A surface built from strands and loops poses a mixed chemical problem: its exposed backbone and polar side chains need hydrogen-bond partners to replace water, while the nonpolar groups between them need cover. The target here, a DUF4440 domain-containing protein from Ferrovibrio sp., presents such a site to a helical minibinder of 94 residues. All structures and effects described are computed, and none has been confirmed by experiment.

Target sequence: MPTSRKDIRVNEQGILDLEAKRLEATIGGNLQALDEYLGDTLVYIHTNGICDSKQSLIKSIADGMRKYTKLAPRKSDVRRFGEIFIITGEMDISYIARGTSNDATIMFSATWYAEARSTHLVSWQSSPSTFRS

Starting binder: GEERRRREIVERVERLRRVFREAQDDERRQRERMSRSAQREARRLRERLRVLNARLAEHARRYHRGRPVDLRALERDAREFRRYLRAYSHVLYL

Folding the sequences together gives this model.
């Protein structure tokens, strides 16, 4: 079947759905799903400047060094540039570190690359957006 | 009453102080990979936490020796310690 703009397999809503599934896989520690959603060239930049690759990010989840219990976008905007989709937004996060649950809010940018047969996260960057009580 | 509340706060404080010790080890292990600004913020928060930790250690020591512990001061110091520990955790783990 020939490809056309109408035949493009993923659109903006589809990218948001994939991002939601990636977040669910992260919370659930579903390493097989993460392997599917994360691109081999991923650069994942955390709020403190630590940078992960696909492999090191998956390892941090598998080892329990990164344990998320909530990853909930509060608002997201999606912009499309050909095969590249950029999500920007705010996200509520709950995580467990050293036996203590913590809540925070971040701002983020997530870049998805939508190829004909595969769609993957290729870039992530976040900034703190924590509100003090 | 007040004595039950003192006991509950001291027990929570002792748990949080252990979390702080572990977080300091984590900071040391990852510091070089953190951005310069995150390193500075972590150091600032750690120094403030050290002051509060010393005050909480004194409250706990007095409590365990059966000495009077000012409940309002204990509550204030514990609340501030939790607040700074949360911020420190965000710098390290978020």
């Amino acid at each position: 079947m020939p490809t056309s703009r109408k035949d493009i397999r993923v659109n903006e809503q589809g990218i948001l759905d994939l991002e939601a599934k990636r977040l669910e896989a992260t919370i659930g520690g579903n390493l097989q799903a993460l392997d599917e959603y994360l691109g081999d060239t991923l650069v994942y930049i955390h709020t403190n400047g630590i940078c992960d690759s696909k492999q090191s990010l998956i390892k941090s989840i598998a080892d329990g060094m990164r344990k998320y219990t909530k990853l909930a976008p509060r608002k997201s905007d999606v912009r499309r540039f050909g095969e590249i989709f950029i999500i920007t937004g705010e996200m509520d996060i709950s995580y467990i570190a050293r036996g203590t649950s913590n809540d925070a809010t971040i701002m983020f940018s997530a870049t998805w690359y939508a190829e004909a047969r595969s769609t993957h996260l290729v870039s992530w960057q976040s900034s703190p957006s924590t509100f003090r009580s | 009453g007040e004595e039950r509340r003192r006991r509950e706060i001291v027990e929570r404080v002792e748990r949080l102080r252990r979390v702080f010790r572990e977080a300091q080890d984590d900071e040391r292990r990852q510091r070089e990979r953190m951005s310069r600004s995150a390193q500075r913020e972590a150091r600032r928060l750690r120094e403030r936490l050290r002051v509060l930790n010393a005050r909480l250690a004194e409250h706990a020591r007095r409590y365990h020796r059966g000495r009077p512990v000012d409940l309002r001061a204990l509550e204030r110091d514990a609340r501030e310690f939790r607040r700074y520990l949360r911020a420190y955790s965000h710098v390290l783990y978020l």

The starting binder is the current lead until a variant improves on it, and each trial is built on and compared with that lead.

The first trial combines Gln30Leu in helix 1 with Arg44Trp in helix 2, and predicted binding is essentially unchanged. Leucine rests against the target's Ile50 as glutamine did, while position 44 has no lasting contact in either form. Elsewhere, binder Arg33 gains a salt bridge to target Asp52, and binder Leu94 loses a backbone hydrogen bond to target Thr47. Neither substitution is kept.

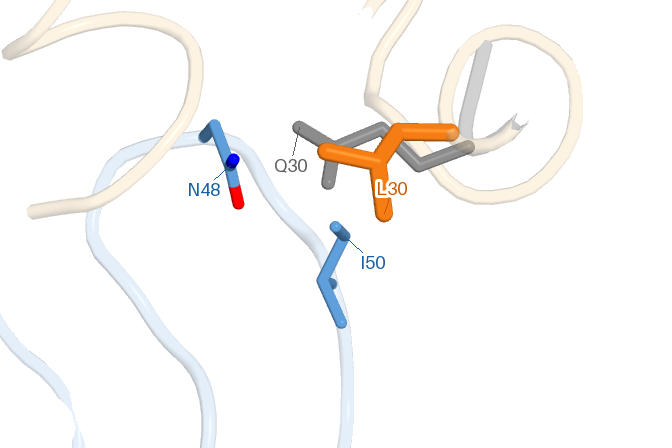
Gln30Leu near target Asn48 and Ile50, with the old side chain gray, the new one orange and target residues blue. In every panel, a dashed line is a polar contact in that particular model; only those that persist from model to model count as bonds in the text.

Arg29Trp in helix 1, paired with Arg86Gln in helix 3, leaves predicted binding about the same. Tryptophan removes a positive charge from beside the target's Arg98 but finds no steady partner. Glutamine only grazes target Asn102 and Asp103, much as arginine grazed Asn102. Relieving the apparent repulsion brings no net benefit in this pair, which is set aside.

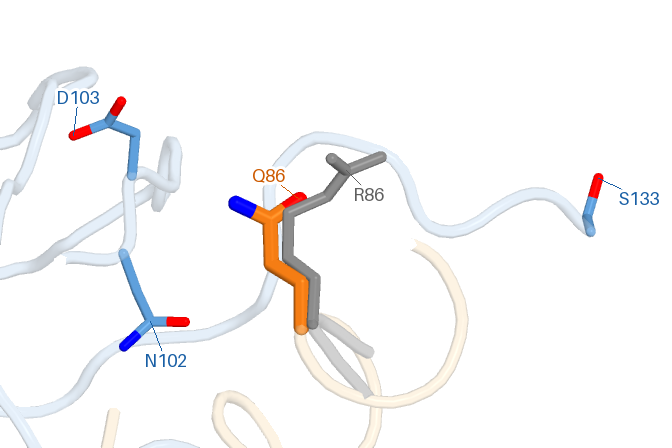
Arg86Gln beside target Asn102 and Asp103.

Tyr93Leu, in helix 3, is predicted to diminish binding sharply. Leucine keeps the backbone hydrogen bond to the target's Arg66 and still touches target Tyr95 and Ala97, so the list of partners does not explain the loss. A broad, flat ring plausibly covers this patch better than a smaller, branched side chain. Tyrosine stays.

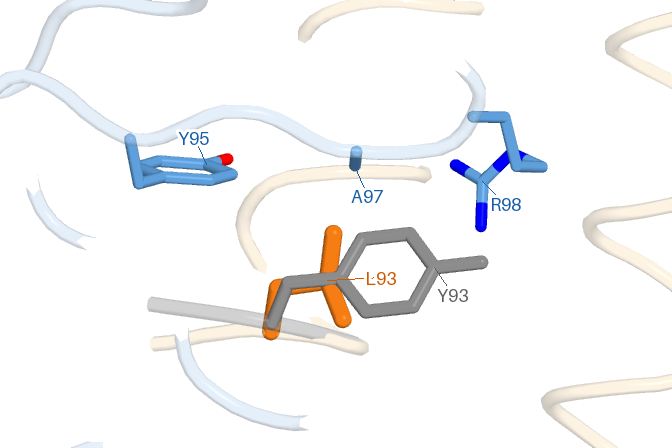
Tyr93Leu with target Tyr95, Ala97 and Arg98.

Introducing Ala38Thr in helix 2 together with Ser89Trp in helix 3 is expected to hurt greatly. In the lead, Ala38 sits against the target's Asn48, and the backbone of Ser89 hydrogen-bonds to target Tyr95. The variant cannot be placed reliably on the target and is dropped. Both substitutions add bulk at close quarters, so crowding is possible, but neither can be singled out.

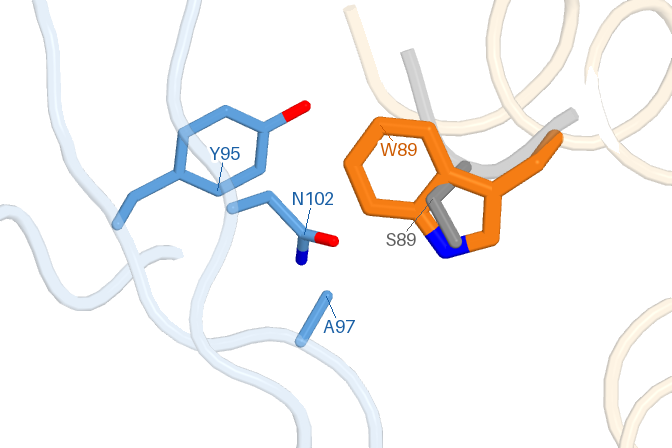
Ser89Trp near target Tyr95, Ala97 and Asn102.

With Met34Thr, in the loop after helix 1, predicted binding holds level. Threonine preserves methionine's contact with the target's Ile50 and also touches target Asn48, suggesting that a shorter, partly polar side chain can serve here. With no clear gain, the lead retains methionine.

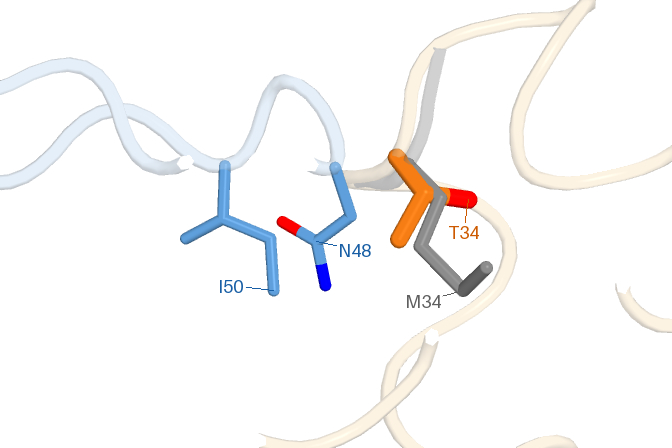
Met34Thr next to target Asn48 and Ile50.

Leu94Val, at the binder's C-terminus, reduces predicted binding. Leucine lies against the target's Thr47, Ile93, Tyr95, Ala104 and Ile106. Valine, one carbon shorter, packs only against Tyr95, although it adds a backbone hydrogen bond with Thr47. Binder His90 also loses a hydrogen bond to target Tyr95. In this setting, the lost nonpolar cover and the disturbed neighbor probably outweigh the new bond, and leucine remains.

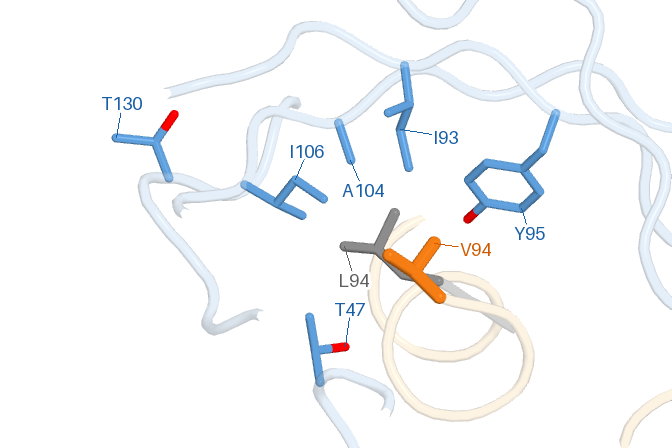
Leu94Val among target Thr47, Ile93, Tyr95, Ala104 and Ile106.

His90Asn, in helix 3, is predicted to boost binding. Asparagine retains histidine's backbone and side-chain hydrogen bonds to the target's Tyr95, but gives up packing against Tyr95 and Ala104 and a bond to the backbone of target Asp103. These losses do not account for an improvement; perhaps the compact amide satisfies Tyr95 with less strain than the ring. This variant becomes the current lead.

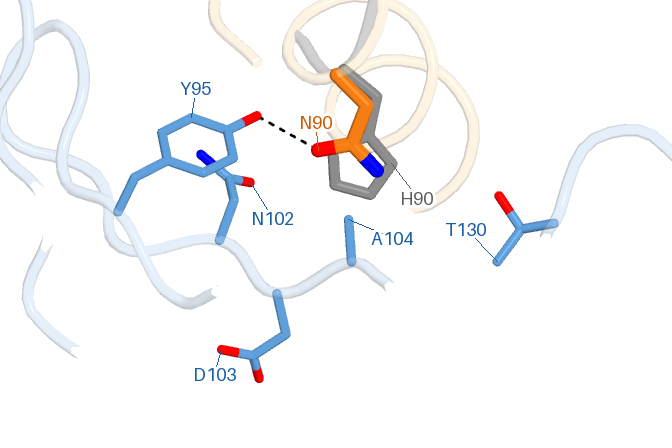
His90Asn with target Tyr95, Asn102, Asp103 and Ala104.

Predicted binding is reduced when Glu22Pro in helix 1 accompanies Asn90Gln. Proline touches the target's Arg98, as glutamate did. Glutamine reaches target Ala104 and the Asp103 backbone but loses the side-chain hydrogen bond to target Tyr95, even as binder Ser89 gains bonds to target Tyr95 and Asn102. The longer amide may be misaligned, or proline, which lacks a backbone NH, may disturb the helix. Both are discarded.

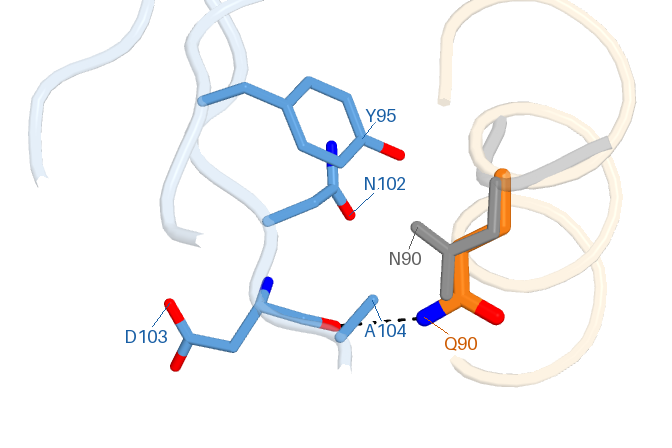
Asn90Gln near target Tyr95, Asp103 and Ala104.

Asn90Met with Val91Ser, neighbors in helix 3, is expected to hurt severely. Methionine keeps the backbone bond to the target's Tyr95 but cannot replace the amide's hydrogen bond. Position 91 loses its backbone bond to target Asn48, and binder Ser35 loses a bond to that residue too. New contacts with target Cys51 and Asn102 apparently cannot offset the weakened polar network. The pair is rejected, with each substitution's share unknown.

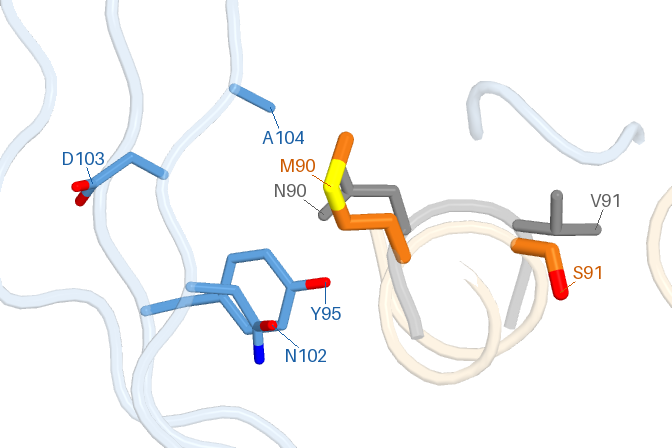
Asn90Met and Val91Ser, with target Tyr95, Asn102, Asp103 and Ala104.

Combining Asn90Asp with Leu94Arg brings a large fall in predicted binding. The lead's Asn90 hydrogen-bonds to the target's Tyr95, and its Leu94 packs against target Thr47, Ile93, Tyr95 and Ala104. The variant yields no trustworthy arrangement to compare and is abandoned. Aspartate cannot donate a side-chain hydrogen bond, and arginine brings charge to a largely nonpolar patch; either could be costly.

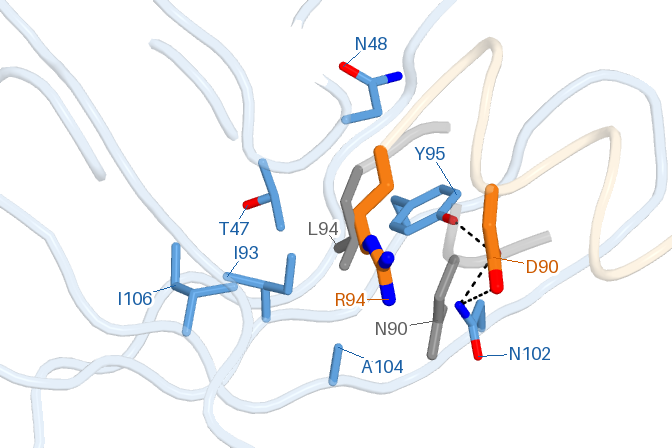
Leu94Arg and Asn90Asp among target Thr47, Ile93, Tyr95, Asn102 and Ala104.

Ala60Val, in helix 2, has no appreciable effect on predicted binding. Neither side chain makes sustained contact with the target, so the added methyl groups have no target surface to cover. Binder Asn90 picks up a bond to the backbone of target Asp103, without evident benefit. Alanine is retained.

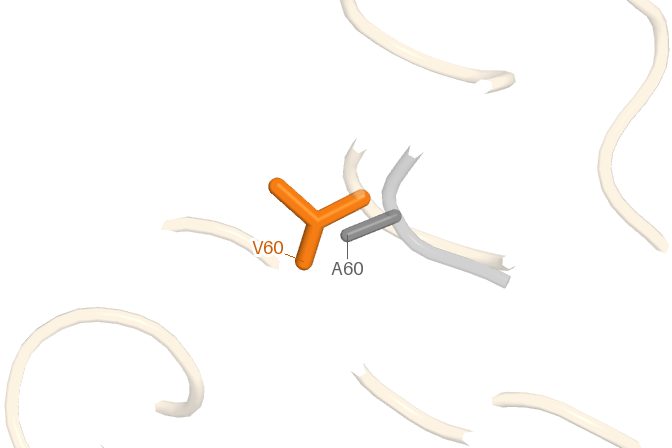
Ala60Val, with no target residue near enough to be drawn.

Val19Ala and Glu22Leu go into helix 1 together, and predicted binding is improved. Alanine, like valine, only brushes the target's Arg98 and Thr100. Leucine takes over glutamate's contact with Arg98, whose hydrocarbon stem can suit a nonpolar partner, and alanine generally favors helices. Farther away, binder Arg86, Asn90 and Tyr93 gain contacts with target Asn102, Asp103 and Arg66, respectively, while binder Leu94 leaves target Ala104. The binder may be settling differently, and the credit cannot be divided. Both substitutions join Asn90 in the current lead.

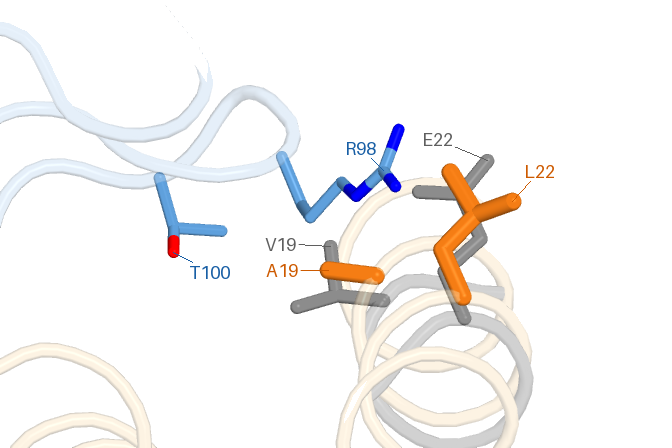
Val19Ala and Glu22Leu beside target Arg98 and Thr100.

Arg86Asn produces no real change in predicted binding. Asparagine maintains arginine's contact with the target's Asn102 and adds a hydrogen bond to the backbone of target Asp103, while helix 1 picks up contacts with target Thr100 and Met65. As with glutamine earlier, the positive charge at position 86 seems dispensable, but the lead stays as it is.

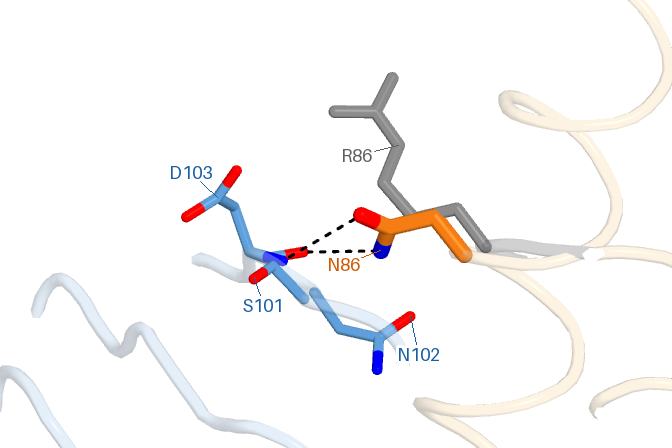
Arg86Asn near target Ser101, Asn102 and Asp103.

Met34Asn together with Tyr93Lys is predicted to diminish binding greatly. In the lead, Met34 touches the target's Ile50, and Tyr93 spreads across target Met65, Arg66, Tyr95 and Ala97. No dependable bound structure emerges for the variant, which is discarded. The earlier single substitutions make loss of the ring the likelier cause, although asparagine at position 34 has not been tried alone.

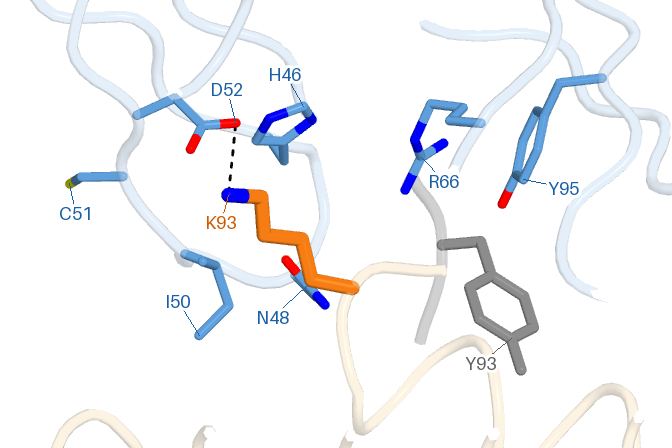
Tyr93Lys with target residues including Asn48, Arg66 and Tyr95.

For Ser89Ala combined with Leu94Val, predicted binding is about unchanged. Alanine preserves the backbone hydrogen bond to the target's Tyr95, which needs no serine hydroxyl. Valine keeps the backbone bond with target Thr47 and the contact with Tyr95, trading target Ile93 for Ala104. Valine was expected to hurt earlier, but leucine covers less surface in this lead, so there may be less to lose; Ala89 could also compensate. Neither is adopted.

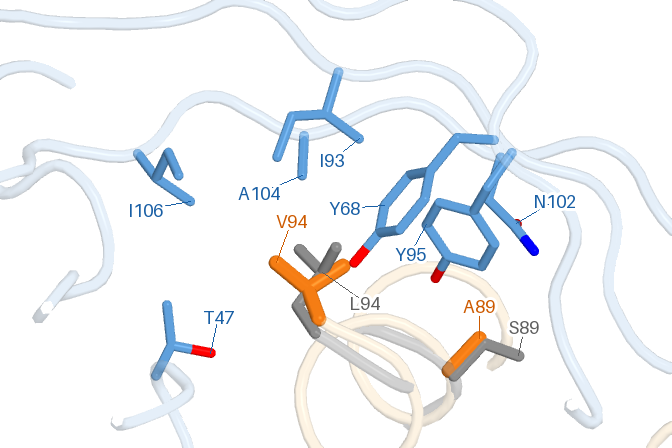
Leu94Val and Ser89Ala with target Thr47, Ile93, Tyr95, Asn102 and Ala104.

Asp26Met in helix 1, joined by Leu94Gln, strongly reduces predicted binding. Methionine exchanges a salt bridge with the target's Arg98 for contact with target Met65. Glutamine still touches target Ile93 but loses the packing against Tyr95 and the backbone bond with Thr47. Giving up an ion pair and placing an amide on a nonpolar patch could each contribute, and the variant is not kept.

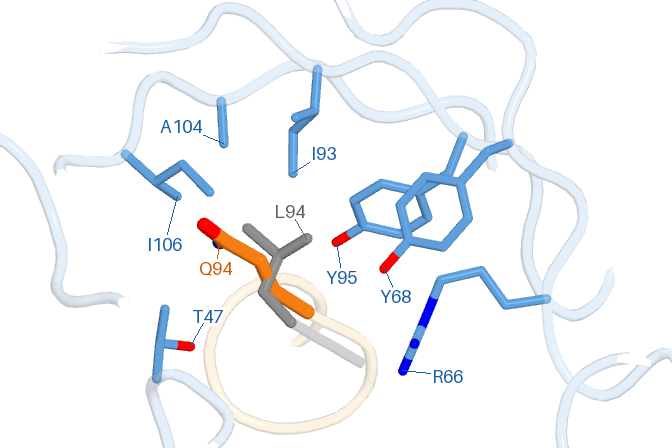
Leu94Gln among target Thr47, Ile93, Tyr95 and Ala104.

The best design overall carries Val19Ala, Glu22Leu and His90Asn. Its predicted binding is improved over the start, and its interface is modelled with confidence.

Final binder: GEERRRREIVERVERLRRAFRLAQDDERRQRERMSRSAQREARRLRERLRVLNARLAEHARRYHRGRPVDLRALERDAREFRRYLRAYSNVLYL

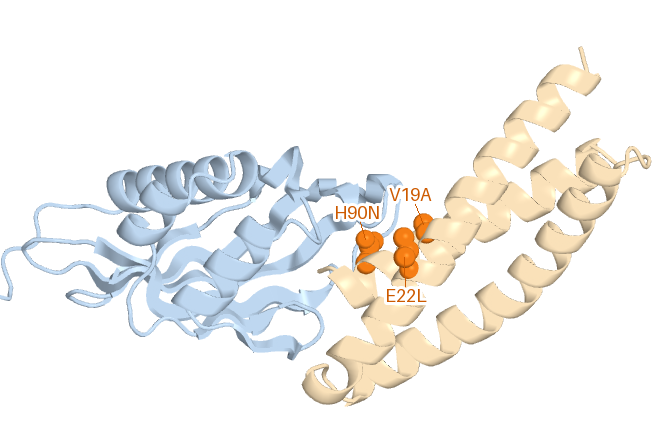
The whole final complex, with the target pale blue, the binder pale orange and the side chains that differ from the start as orange spheres.

The predictions favor a binder whose residues 89 to 94 carry the interface, with backbone hydrogen bonds to the target's Thr47, Asn48, Arg66 and Tyr95. They prefer tyrosine's ring at binder position 93, a compact, neutral amide at 90 to pair with target Tyr95, and a nonpolar side chain at 94, most dependably leucine. Small residues at 38 and 89 and valine at 91 are the cautious choices, though these positions were changed only in pairs.

Around the target's Arg98, the favored arrangement keeps the salt bridge from binder Asp26 and adds Leu22 together with Ala19. Binder positions 30, 34 and 86 appear to tolerate some variety, while added nonpolar bulk at 29, 44 and 60 brings no evident gain. The predictions argue against removing the ring at 93 and, less directly, against charge at 90 or 94, a polar side chain at 94, or longer side chains at 90 that give up the hydrogen bond to target Tyr95.